# Design review: a minibinder against an HU domain-containing protein

The binder covers a largely β-strand surface of an HU domain-containing protein from a marine sediment metagenome. The surface is rich in arginine and lysine, with nonpolar side chains and exposed backbone among them. The binder is a 67-residue minibinder with three helices. All structures and binding outcomes here are computer predictions, and none has been measured.

Target sequence: MAGIGEIARDAGLSPVTCPHCGRRIRTGVRIFEGFFRAILERVRAGDEVKVNGFGMFYRTVNLGRVLSSGMTRRVGSRVHDAGGRKFKATARIRFKQARSAKDFINRKGVRP

Starting binder: MSRKERIKELFWRLYDRAEARLGRPLLDEPNVLGELNFEAEQLAARDESDDDAVDDAAEQVVEMYRS

Modelled complex:
Amino acid sequence: MAGIGEIARDAGLSPVTCPHCGRRIRTGVRIFEGFFRAILERVRAGDEVKVNGFGMFYRTVNLGRVLSSGMTRRVGSRVHDAGGRKFKATARIRFKQARSAKDFINRKGVRP
Amino acid sequence: MSRKERIKELFWRLYDRAEARLGRPLLDEPNVLGELNFEAEQLAARDESDDDAVDDAAEQVVEMYRS
């Protein structure tokens, strides 16, 4: 699993060592954290954020409702009954990949 | 099969996967049930019922509620 620091290095934003004090400065990580935070803020507001060649971030809203009274089933001798449960509205961040991103990932075939 | 029946079938397939992955009963967790119902509606609207699609949708709900 790659972390945000590894991604920043791959993008040419490696940590910089201060020549005066020797501290490592991870400006790339800070920039990427700010970038994704900005996306989250826009999505929270209902905006769609398109990154050309990559995909689009958006939200879906599951409105607060009551589950259908017919949401039941039998499992052997038991009845599972989810009907009538009230749930609060929620929102989720979603992503739709761009076609070019899908094509890129599938280029040269898929190796398990 | 009617749309309501498809949603119900997908809901219970999602419920079983989510229950197994979260390791706890979910019938007393209305917000989890609401998210499973939403995913069932989305799968039905896209006419998707294959196991990979159901697995992916269940995992999205599980990630929201994994402790």

Each mutant is built on the current lead, the best design so far, and compared with it. Mutations are always in the binder.

## Helices 1 and 2 along the target's strands

F11I/L33E alters two nonpolar contacts: F11 in helix 1 rests on target M71 and A82, and L33 in helix 2 on target L67 and R85. The mutant shows greatly reduced predicted binding, with no dependable pose. Losing an aromatic ring and placing a charge beside a leucine could each contribute.

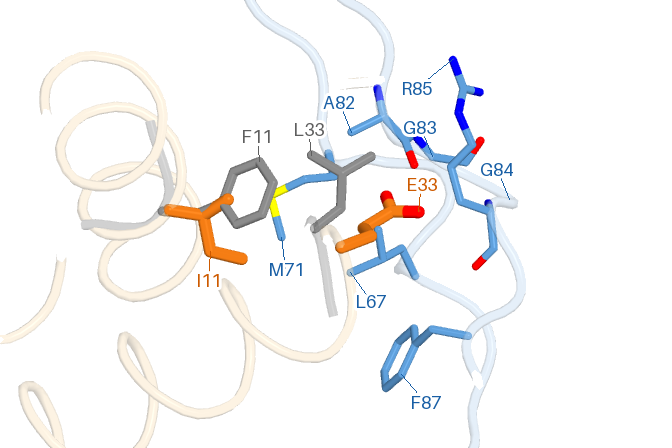
F11I/L33E overlaid on the earlier pose near target L67, M71, A82 and R85, with old side chains gray, new ones orange and target residues blue. Only one of the repeated predictions is pictured each time, with dashes for its possible hydrogen bonds; the text goes by what most predictions agree on, which may be fewer bonds.

E39S replaces a helix 2 glutamate that forms salt bridges with target R92 and R94. The prediction is better binding, and this becomes the current lead. Serine hydrogen-bonds to R92, which also gains a backbone hydrogen bond with binder E35 and packing from F38, while losing its bond to Q60. The smaller side chain may let R92 settle against helix 2.

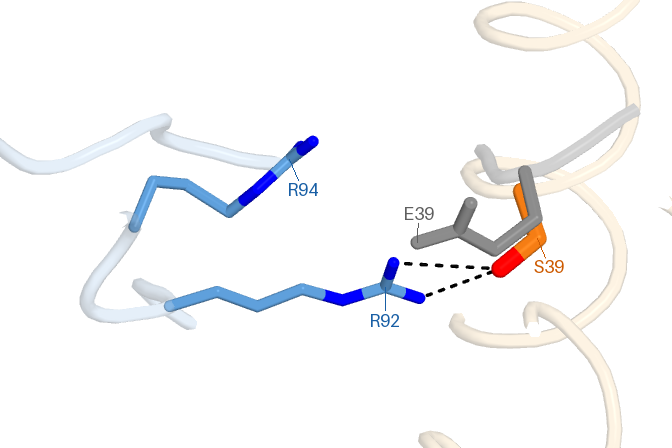
E39S with target R92 and R94.

W12E/L27A/N31D/V61M spans the binder. W12 lies against target M71, T72, R73, H80 and A82, while loop residue L27 covers H80 and A82 and bonds to R85 through its backbone. N31 bonds to the target's K88 backbone, and binder V61 grazes R92. The predicted effect is much weaker binding, and no convincing complex emerges. Removing the tryptophan's broad surface is a plausible cause, though it is not isolated.

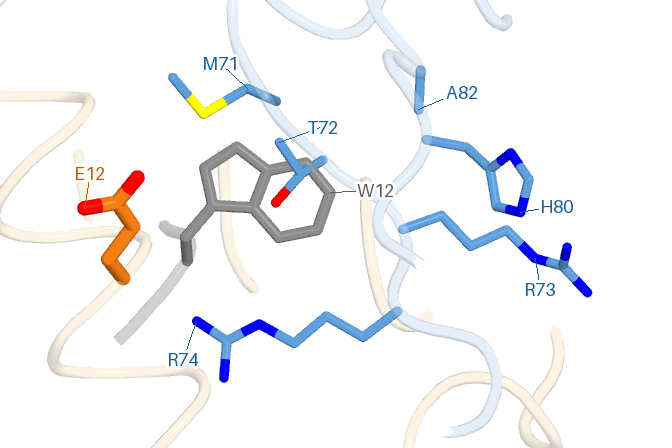
W12E with target M71, T72, R73, H80 and A82.

F38E removes a helix 2 ring seated on target T60, V61, N62 and R92. Against the current lead, it ranks far lower in predicted binding. Glutamate still touches N62 and pairs with target R65, but the other ring contacts disappear, as does binder E35's packing on T90. A salt bridge apparently cannot replace that close fit.

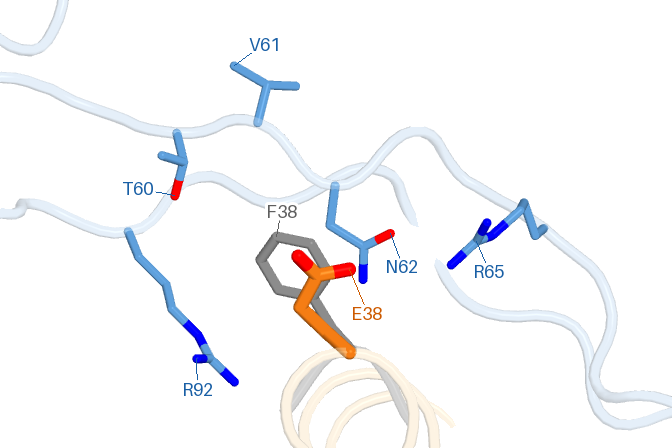
F38E with target T60, V61, N62, R65 and R92.

D28I/L33E/G34F/F38Y changes the contacts of L33 and F38 together with D28, which brushes target R85, and G34, whose backbone bonds to target N62. It is predicted to be a far looser binder, and its placement is uncertain. Charge at 33 or crowding at 34 could be responsible, but the effects cannot be separated.

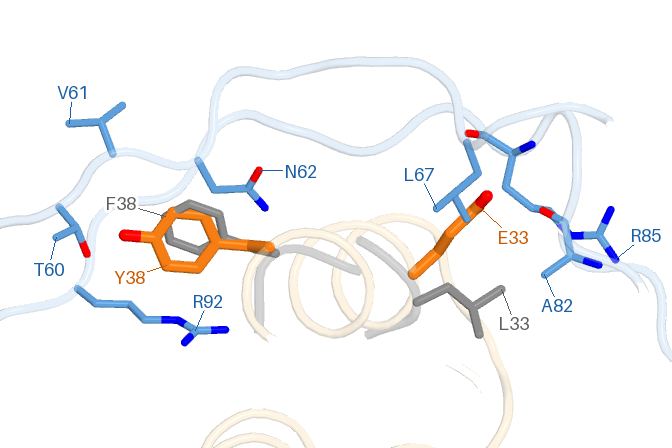
F38Y and L33E overlaid on the earlier pose near target T60, N62, L67, R85 and R92.

## The loop and the start of helix 2

P25D/E35D changes a loop proline with no lasting target contact and a glutamate that hydrogen-bonds to target T90 and R92, packs on T90 and ion-pairs with R92. The mutant shows improved predicted binding and takes over as the current lead. D35 keeps the same interactions and D25 adds none, so contacts do not explain the gain. A shorter acid or extra negative charge near a basic target might help.

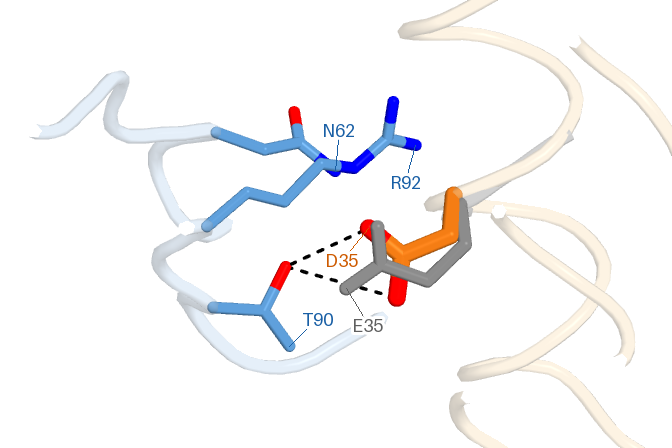
E35D with target N62, T90 and R92.

N31K replaces the helix 2 asparagine that packs against target K88 and bonds to its backbone. The computed verdict is much worse binding. Lysine only skims target F87, and binder D35 stops packing on T90. A long, positive side chain probably suits neither the backbone bond nor the basic surroundings.

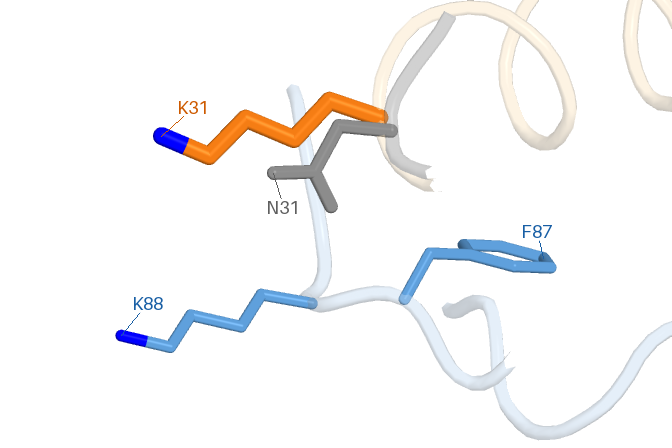
N31K with target F87 and K88.

## Helix 1 near the target's R73 and H80

Y15L replaces a tyrosine that only lightly touches target R73 and H80. Binding is expected to become much weaker. Leucine makes no persistent contact, but so small a loss hardly explains the drop. The ring may help hold neighboring binder side chains in place.

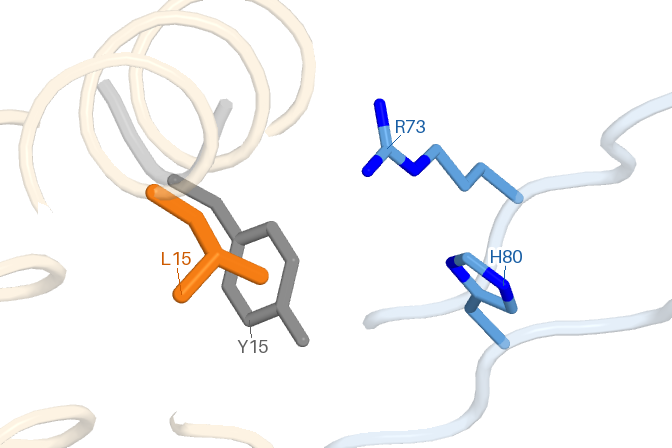
Y15L with target R73 and H80.

W12R/P30S changes the tryptophan spread across target M71, T72, R73, H80 and A82, and a helix 2 proline resting on target R85. Modelled binding ranks below the current lead's. R12 hydrogen-bonds to T72 but gives up the packing and approaches the like-charged target R74, while S30 keeps its R85 contact and adds a hydrogen bond. Helix 1 contacts rearrange: I7 picks up target M71, F11 trades A82 for T72, and K8 loses its backbone bonds. The missing indole ring seems the likelier cause.

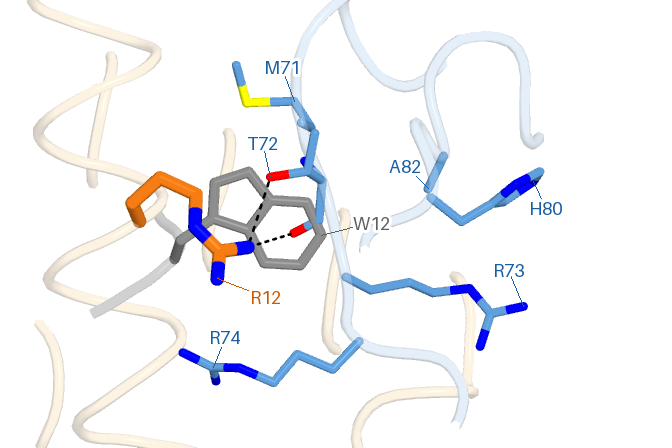
W12R with target M71, T72, R73, R74, H80 and A82.

## The nonpolar face of helix 2

P30V/F38L substitutes the proline on target R85 and the ring on target T60, V61, N62 and R92. This mutant is modelled as far looser than the current lead, with no reliable pose. Leucine may lack the flat surface the site needs, although P30V could also disturb the start of the helix.

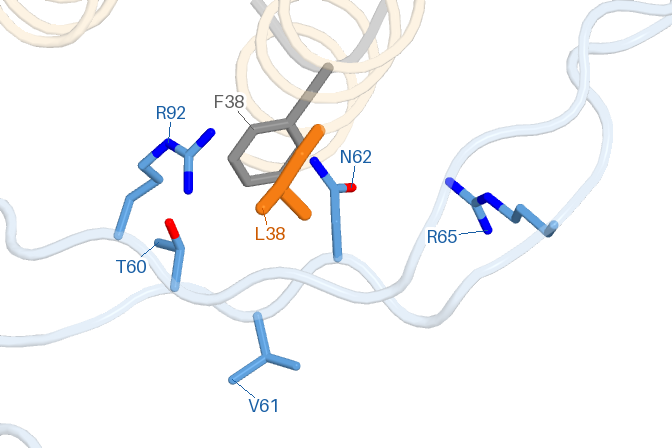
F38L with target T60, V61, N62 and R92.

F38E removes the same ring again, now in the lead carrying D35. It shows sharply reduced predicted binding. This time glutamate touches N62, hydrogen-bonds to T60 and pairs with R92, while binder D35 loses hold of T90. Both F38E mutants suggest that the ring also supports position 35.

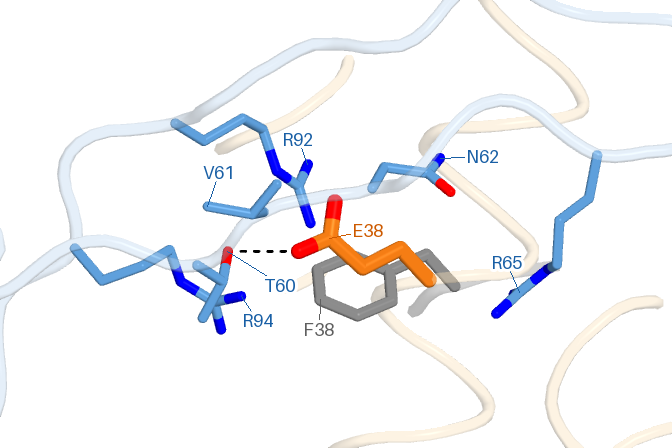
F38E with target T60, N62, R65, R92 and R94.

L33D changes only the leucine lying on target L67 and R85. The prediction is far worse binding, without a trustworthy pose. Burying a carboxylate against L67 is probably costly despite the nearby arginine, which also fits both mutants containing L33E.

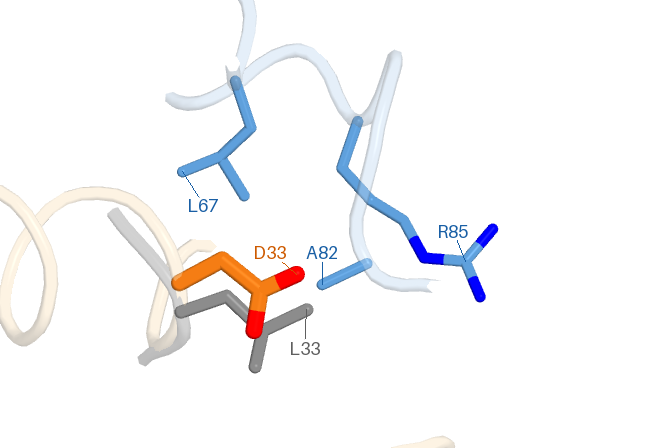
L33D overlaid on the earlier pose near target L67, A82 and R85.

## Polar contacts across the helices

K8L/F38Y alters the F38 ring and a helix 1 lysine that lies on target M71 and bonds to the G70 and T72 backbone. The predicted effect is weaker binding. L8 keeps M71 but cannot make those bonds, Y38 keeps the ring's contacts except T60, and binder N37 gains M71. Either loss could account for the decline.

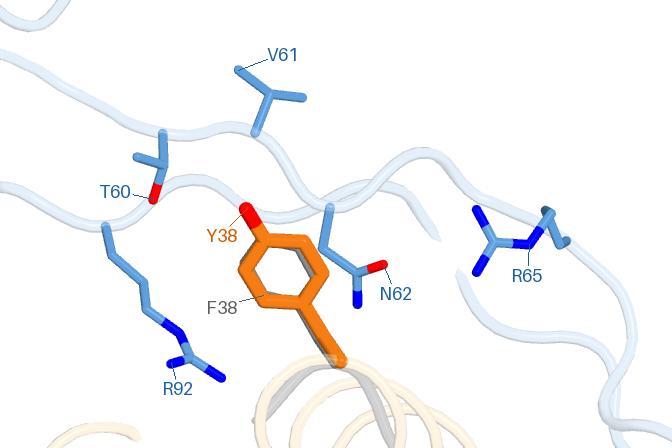
F38Y with target T60, V61, N62 and R92.

L27S/D35L/F38L/M64I affects L27 on target H80 and A82, D35 on target T90 and R92, the F38 ring, and helix 3's M64 on R92. Compared with the current lead, predicted binding falls far short, and the pose is unresolved. Three of these residues meet R92, so disruption there is plausible, though no single mutation can be blamed.

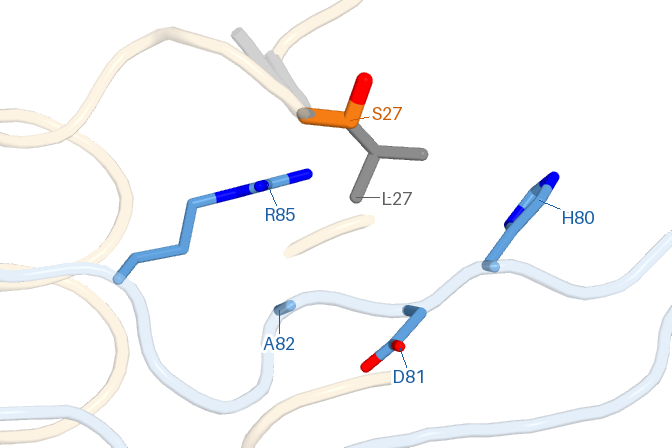
L27S overlaid on the earlier pose near target H80, A82 and R85.

K8E/N31F/D35E/S39H changes four hydrogen-bonding residues: K8 and N31 reach the target's backbone, D35 its T90 and R92, and S39 its R92. The mutant is expected to be much looser, with no credible binding arrangement. Glutamate at 35 served in earlier leads, so suspicion falls more on lost backbone bonds or crowding at 39.

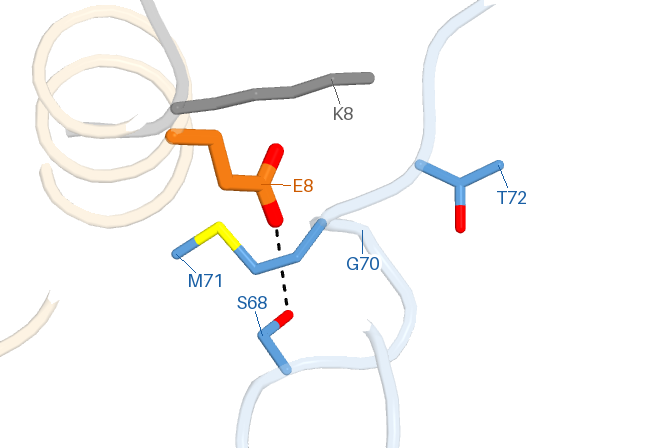
K8E with target G70, M71 and T72.

Y15F/Q42E/D47N/Q60E changes Y15, at the edge of target R73 and H80, and helix 3's Q60, at the edge of target R92 and R94. Q42 in helix 2 and D47 in the following loop have no consistent contacts. The mutant shows improved predicted binding and becomes the current lead.

E42 and E60 each form salt bridges with both R92 and R94, and binder R46 no longer sits close to R94. F15 keeps its light contacts, N47 makes none, and L33 loses R85. Better charge pairing is the likeliest explanation, though no mutation is tested alone.

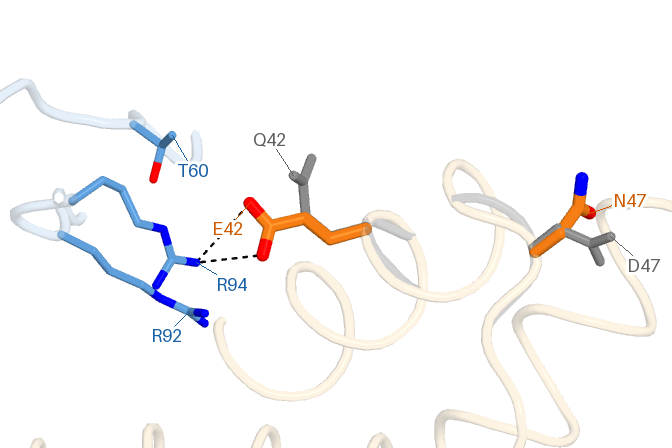
Q42E and D47N with target T60, R92 and R94.

## What the target favors

The best design carries Y15F/P25D/E35D/E39S/Q42E/D47N/Q60E. Its predicted binding is far better than the starting binder's, and its interface is modelled with confidence.

Final binder: MSRKERIKELFWRLFDRAEARLGRDLLDEPNVLGDLNFSAEELAARNESDDDAVDDAAEEVVEMYRS

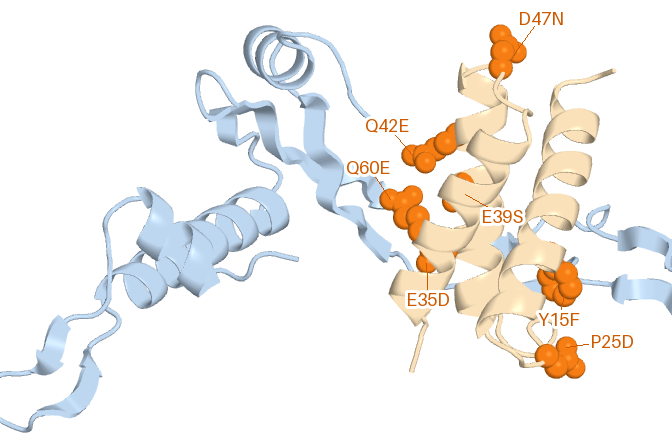
The final complex, with the target pale blue, the binder pale orange and side chains that differ from the start as orange spheres.

The predictions favor phenylalanine at binder position 38, leucine at 33 against target L67, and asparagine at 31 for the K88 backbone. Single mutations support these choices, as well as an aromatic ring at 15 and serine at 39. Evidence from combined mutations supports keeping F11, W12 and L27 over the target's M71, H80 and A82 patch, and K8 beside its G70 and T72 backbone.

Acids are favored at 35, 42 and 60, around target R92 and R94, and the binder retains salt bridges from D16 to R73 and E41 to R65. Placement appears to matter more than total charge. The predictions argue against acids at 33 or 38, lysine at 31, leucine at 15, and trading broad ring contacts for polar ones.